# Minibinder against a Faecalibacillus intestinalis thioredoxin family protein

Target sequence: MNICKKSLNVIMMLFILFNICACKNENKISESYPKIYDYLDSITIDTFKNKIKNKDTFIVYVGRPTCSDCELLDDRLISNIEEDSSLKKILYMNITIIHENKSKWNDFKSTYNIKGTPAFISIKNGEIKSNYSWTKENGFDFEVFMEWIKKEKQDCLYES

Starting binder: QLSLEDLQDMMEILQRHYRRVQERRQEQQQGGDDDEDEEAQLREALEFLFDLYAQQRRRQSAQ

All structures and binding outcomes here were predicted computationally, and none was measured.

## Contacts along the two binder helices

The first mutant carried L14->F in binder helix 1, where the leucine rested against target M12. With this replacement, predicted binding was weaker than for the starting design, which was kept. F14 found no lasting partner, and although binder M11 picked up target Y37, binder L49 lost target I16. The rigid ring may have fitted less well than leucine.

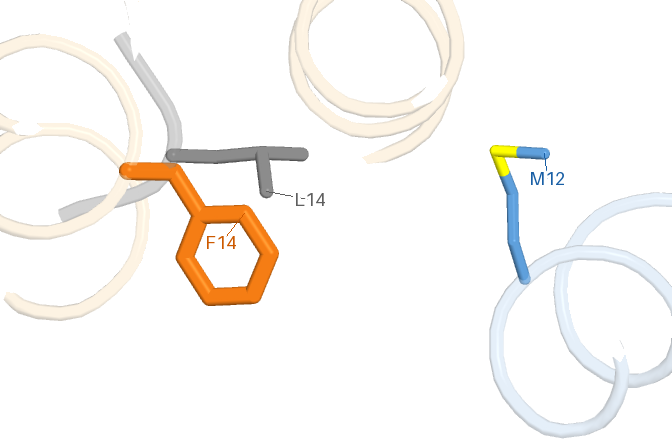
L14->F beside target M12, with the old side chain gray, the new one orange and the target blue. Only one of the repeated predictions is pictured each time, with dashes for its possible hydrogen bonds; only those that persist from model to model count as bonds in the text.

E38->P + R57->K changed helix 2, where E38 grazed target N9 and R57 formed salt bridges with target E31 and E100 and lay against T96. Predicted binding went sharply down, and the mutant could not be placed reliably. Proline may have disrupted the helix, or lysine may have failed to span both carboxylates.

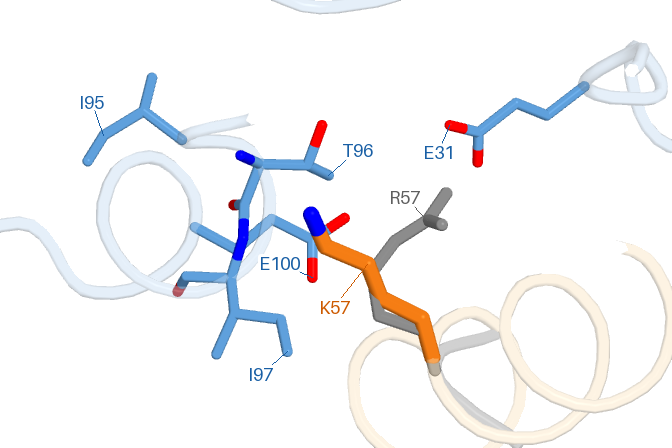
R57->K, laid onto the earlier pose, near target E31, T96 and E100.

L4->Q + E12->R altered helix 1. L4 touched target I97, while E12 lay against target I43 and T44 and hydrogen-bonded to T44 and T47. The pair made the binder far less potent in the prediction, with no dependable pose. Losing either the hydrophobic contact or the carboxylate that accepted those bonds could have been responsible.

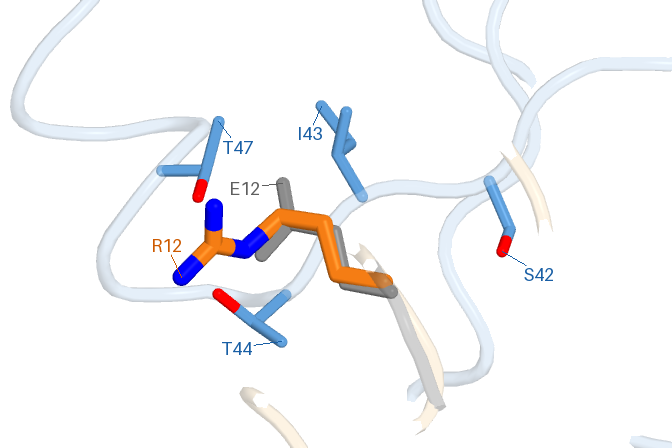
E12->R, laid onto the earlier pose, near target I43, T44 and T47.

L46->I replaced a helix 2 leucine that sat against target Y33. This mutant was dropped, as it was predicted to bind much worse and had no convincing placement. Isoleucine is equally hydrophobic but branches nearer the backbone, so shape or helix stability probably mattered here.

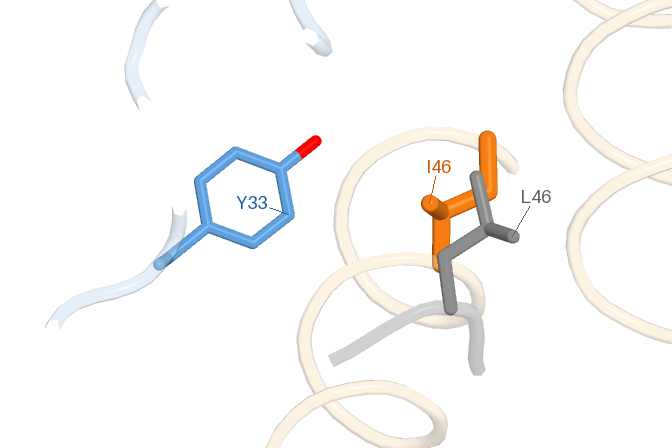
L46->I beside target Y33.

L42->N changed a helix 2 residue that only brushed target N9. Set against the best design so far, still the starting one, it was a far weaker predicted binder with an uncertain pose. So small a contact did not explain this, though the leucine may have supported the binder's own fold.

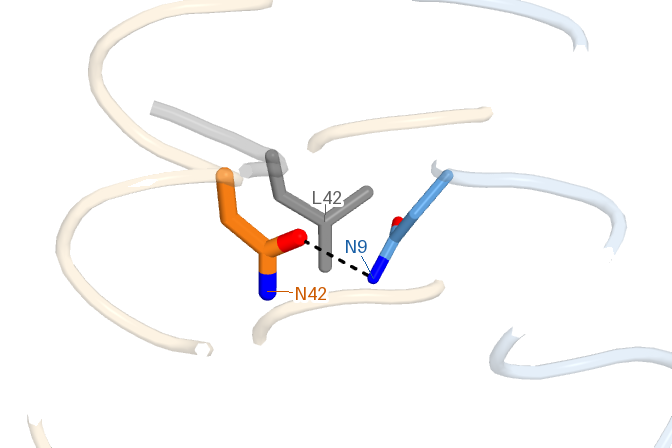
L42->N near target N9.

## Helix 2 and the target's E31 to P34 loop

In E38->Q + A54->S, the original residues made only glancing contact, E38 with target N9 and A54 with target E31. Versus the best design so far, predicted binding was about equal, and the pair was not kept. Q38 had no stable partner and S54 still skimmed E31, so these mild changes at the rim seemed tolerated. Binder E12 added a hydrogen bond to the target T44 backbone, and binder L49 lost target I16.

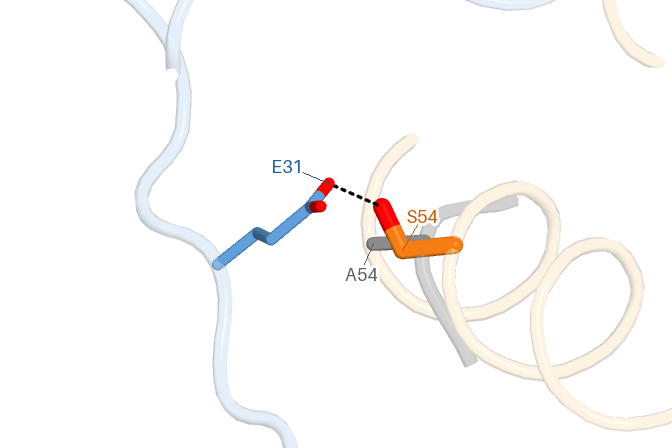
A54->S near target E31.

F50->R replaced a ring nestled against target E31, S32, Y33, P34 and P65. With arginine there, predicted binding was greatly diminished and no reliable pose emerged. Despite the nearby acid, a flexible, charged side chain was probably a poor substitute for a flat aromatic face.

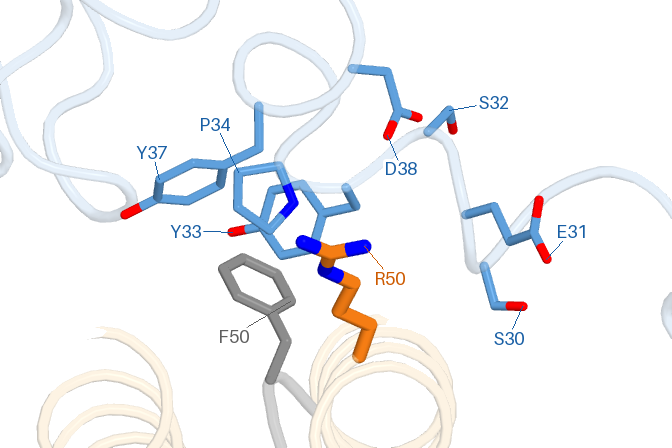
F50->R beside target E31, S32, Y33 and P34.

E5->I + F48->M combined a helix 1 position without a regular target partner and a helix 2 ring lying on target I16 and I20. Predicted binding moved steeply downward, leaving the placement in doubt. Methionine may have packed less well than the ring, but the effect of I5 could not be separated.

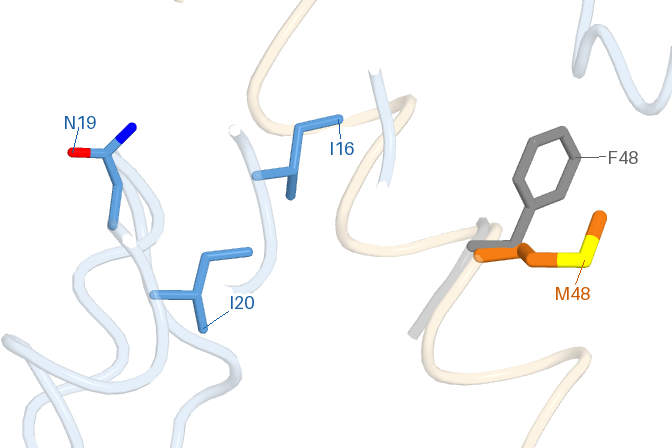
F48->M near target I16, N19 and I20.

L46->E + R57->E put acids in place of the leucine on target Y33 and the arginine bridging target E31 and E100. This left the binder far less potent by prediction, without a trustworthy pose. Either could have sufficed, since one put charge into a hydrophobic contact and the other set like charges face to face.

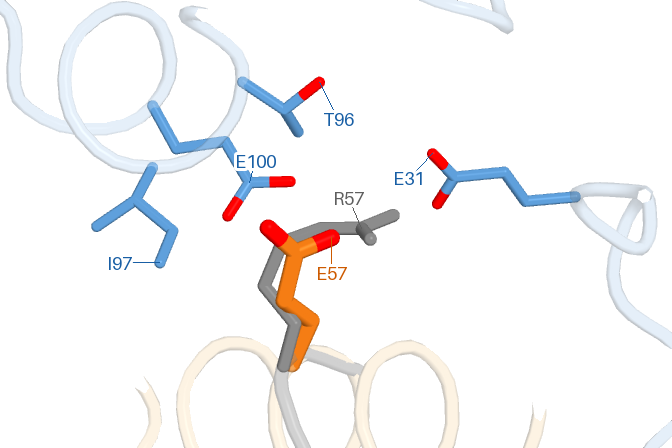
R57->E, laid onto the earlier pose, near target E31 and E100.

## The target's Y37 to S42 stretch and adjoining loop

Q15->N shortened a helix 1 amide that hydrogen-bonded to the backbone of target Y37, L40 and S42 and to the S42 side chain, and also touched D41. The mutant was predicted to bind better and became the best design so far. N15 kept the bonds to Y37 and S42 but gave up L40 and D41, while binder E12 gained a bond to the target T44 backbone. The shorter, less flexible amide may have let the helix seat more comfortably.

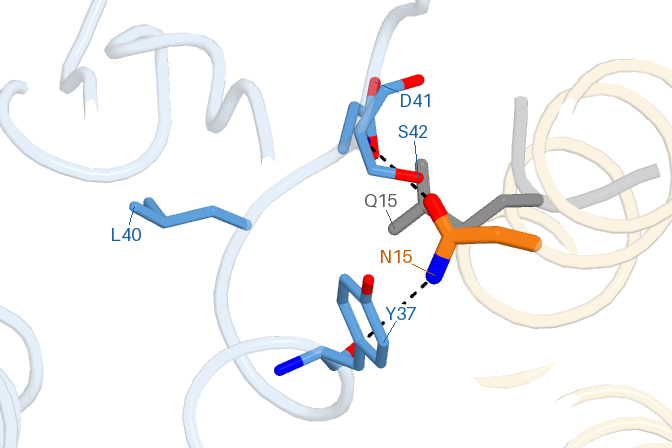
Q15->N among target Y37, L40, D41 and S42.

R19->K + D51->K came next. In helix 1, R19 formed a salt bridge with target D41, bonded to the Y39 backbone and lay along Y39 to D41, while D51 in helix 2 hardly reached target E31. Set against the best design so far, the mutant was a much weaker predicted binder and was discarded. K19 bonded to the backbone of target Y37 and D38 but lost the salt bridge, and K51 met target I29. The missing bridge was a plausible cause, though the replacements were not tested apart.

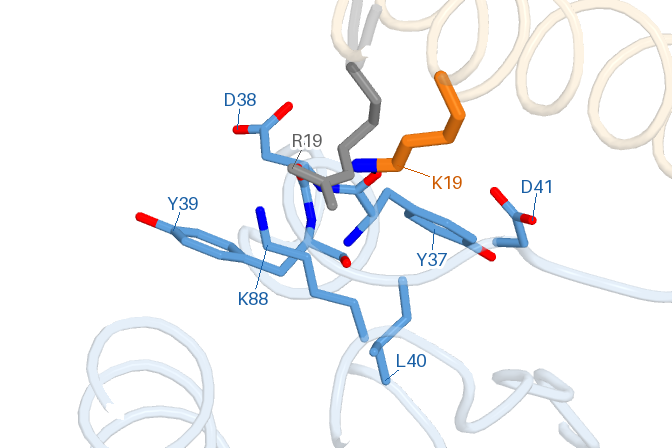
R19->K beside target Y37, D38, Y39, L40 and D41.

D33->A + F50->Y paired a residue that had no consistent target contact with the ring on target E31 to P34, Y37 and P65. Versus the best design so far, it was predicted to bind better, and both replacements were carried forward. Y50 kept that packing apart from P65 and added a hydrogen bond to target E31, and binder I13 reached target M12. Keeping the ring while adding a hydroxyl probably helped, although A33, still without a partner, may also have contributed.

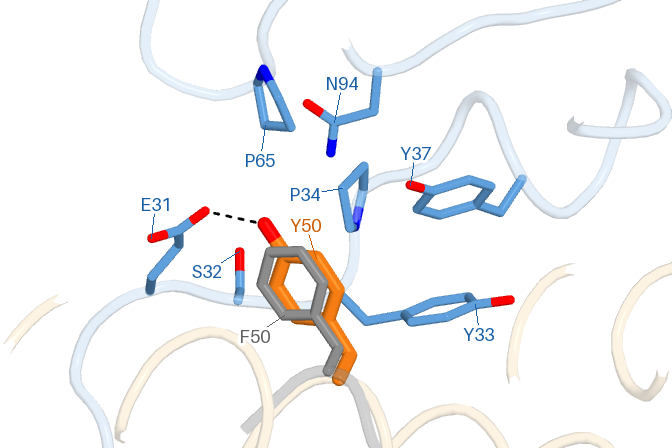
F50->Y against target E31, S32, Y33, P34 and Y37.

## Helix 1 near target I97 and T44

Q8->E charged a residue that touched target I97 and hydrogen-bonded to the target N94 backbone. In its presence, predicted binding appeared essentially unaffected, and Q8 was retained. E8 stayed on I97 but lost the bond, which suggested that the bond counted for little. Binder I13 also left target M12, and binder R57 no longer packed against target E100.

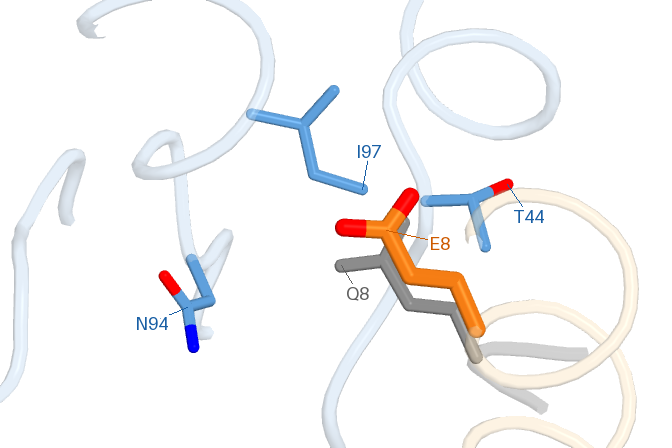
Q8->E near target N94 and I97.

E12->L + A54->R replaced the glutamate bonded to target T44 and T47 and the alanine resting on target E31. Predicted binding fell a long way, and the model gave no secure pose. Leucine could not make the glutamate's hydrogen bonds, and arginine may have been too large for position 54.

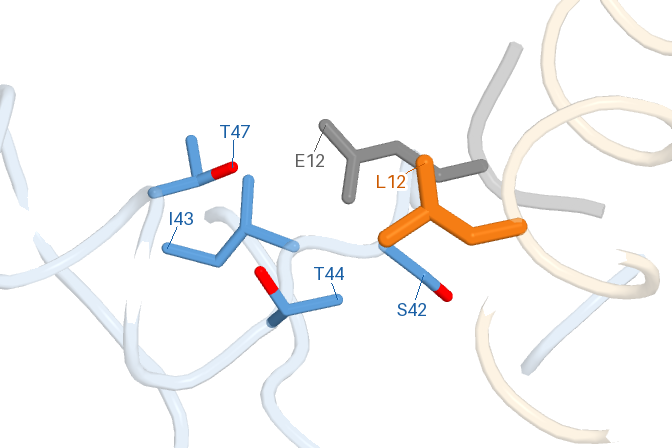
E12->L near target I43, T44 and T47.

E12->V changed that same glutamate alone, at its site on target I43, T44 and T47. It rendered the binder far less potent in the prediction, again without a reliable placement. Together with the arginine and leucine mutants, this suggested a need for a hydrogen-bond acceptor that could reach both threonines.

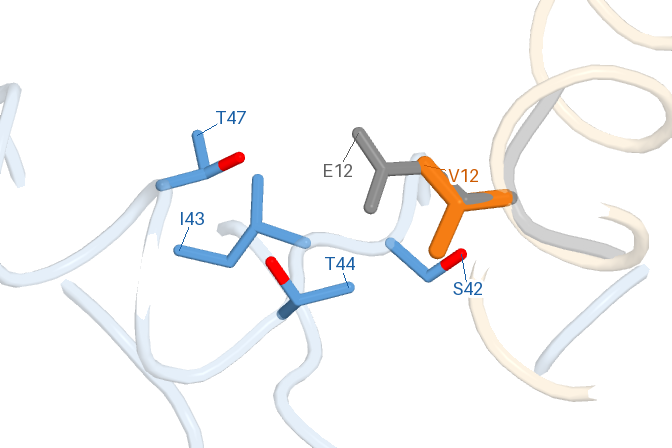
E12->V near target I43, T44 and T47.

## Around target E31, D38 and D41

R43->F + L46->T altered neighbours in helix 2 that both touched target Y33, with R43 also forming a salt bridge to target D38. The mutant was dropped, with much worse predicted binding and an unresolved pose. Phenylalanine could not pair with the acid, and threonine shared the branching of the earlier isoleucine, so either may have hurt.

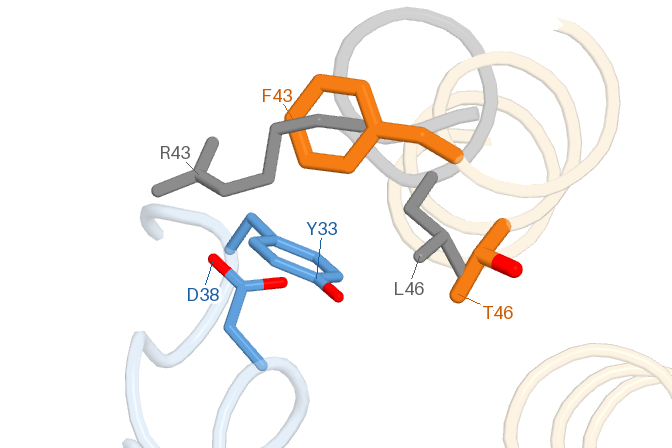
R43->F + L46->T near target Y33 and D38.

Q41->R + A54->V changed helix 2 at a glutamine with no persistent target contact and at the alanine on target E31. Set against the best design so far, it was a stronger predicted binder and took its place. V54 reached target I29 as well as E31, and binder D51 also met I29, while R41 stayed unengaged. Binder Q8, I13 and F48 lost contacts with target N94, M12 and N19, respectively. Valine may have filled a small hydrophobic gap, but it was never tested without R41.

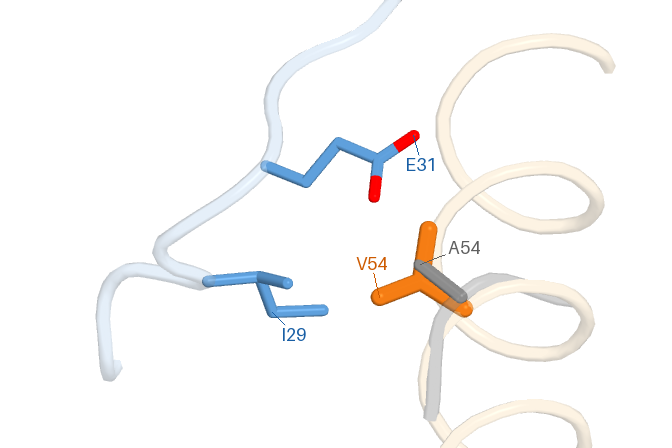
A54->V beside target I29 and E31.

D9->A + R19->Q changed helix 1, where D9 grazed target T44 and R19 held the salt bridge to target D41 and bonds to the D38 and Y39 backbone. Versus the best design so far, predicted binding was far worse, and the mutant was discarded. The pose shifted, leaving Q19 on target T44 and A9 without a steady partner. Binder N15 lost its backbone bonds to target Y37 and S42, and binder R20 lost its bridge to target D41. As with the lysine mutant, R19 looked like an anchor, though it was never changed alone.

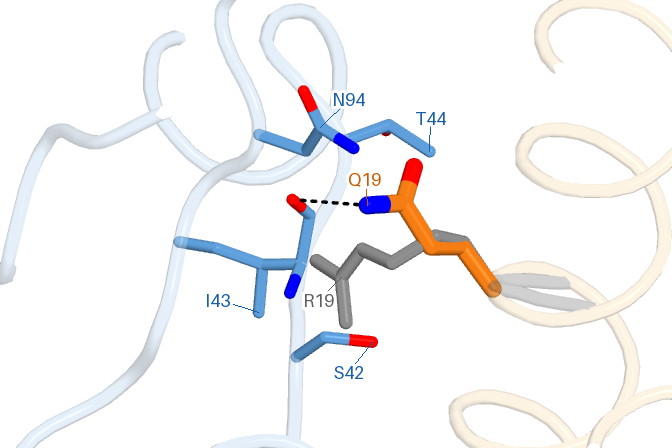
R19->Q, with the old binder laid onto the new pose, near target S42, I43, T44 and N94.

## The whole interface

The best design overall carried Q15->N + D33->A + Q41->R + F50->Y + A54->V. It was predicted to bind far better than the starting design, with a confidently modelled interface.

Final binder: QLSLEDLQDMMEILNRHYRRVQERRQEQQQGGADDEDEEARLREALEFLYDLYVQQRRRQSAQ

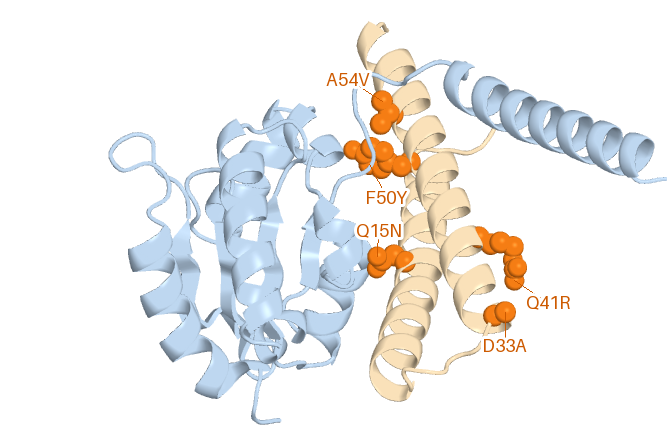
The final complex, with the target pale blue, the binder pale orange and the replaced side chains as orange spheres.

On helix 1, the predictions favored glutamate at binder position 12 for target T44 and T47, and a short amide at 15 for target Y37 and S42. They also appeared to favor arginine at 19, which joined binder R16 and R20 around target D41.

On helix 2, they favored leucine at 46 against target Y33 and an aromatic ring at 50 on the target's E31 to P34 loop, with tyrosine adding a bond to E31. On evidence from paired replacements only, they favored valine at 54 beside target I29, and arginines at 43, facing target D38, and 57, facing target E31 and E100.

The predictions argued against hydrophobic residues at binder position 12, branching near the backbone at 46, arginine at 50 and swapping the anchoring arginines even for lysine. Binder L14 and L42 were also best left alone, although neither made a major target contact.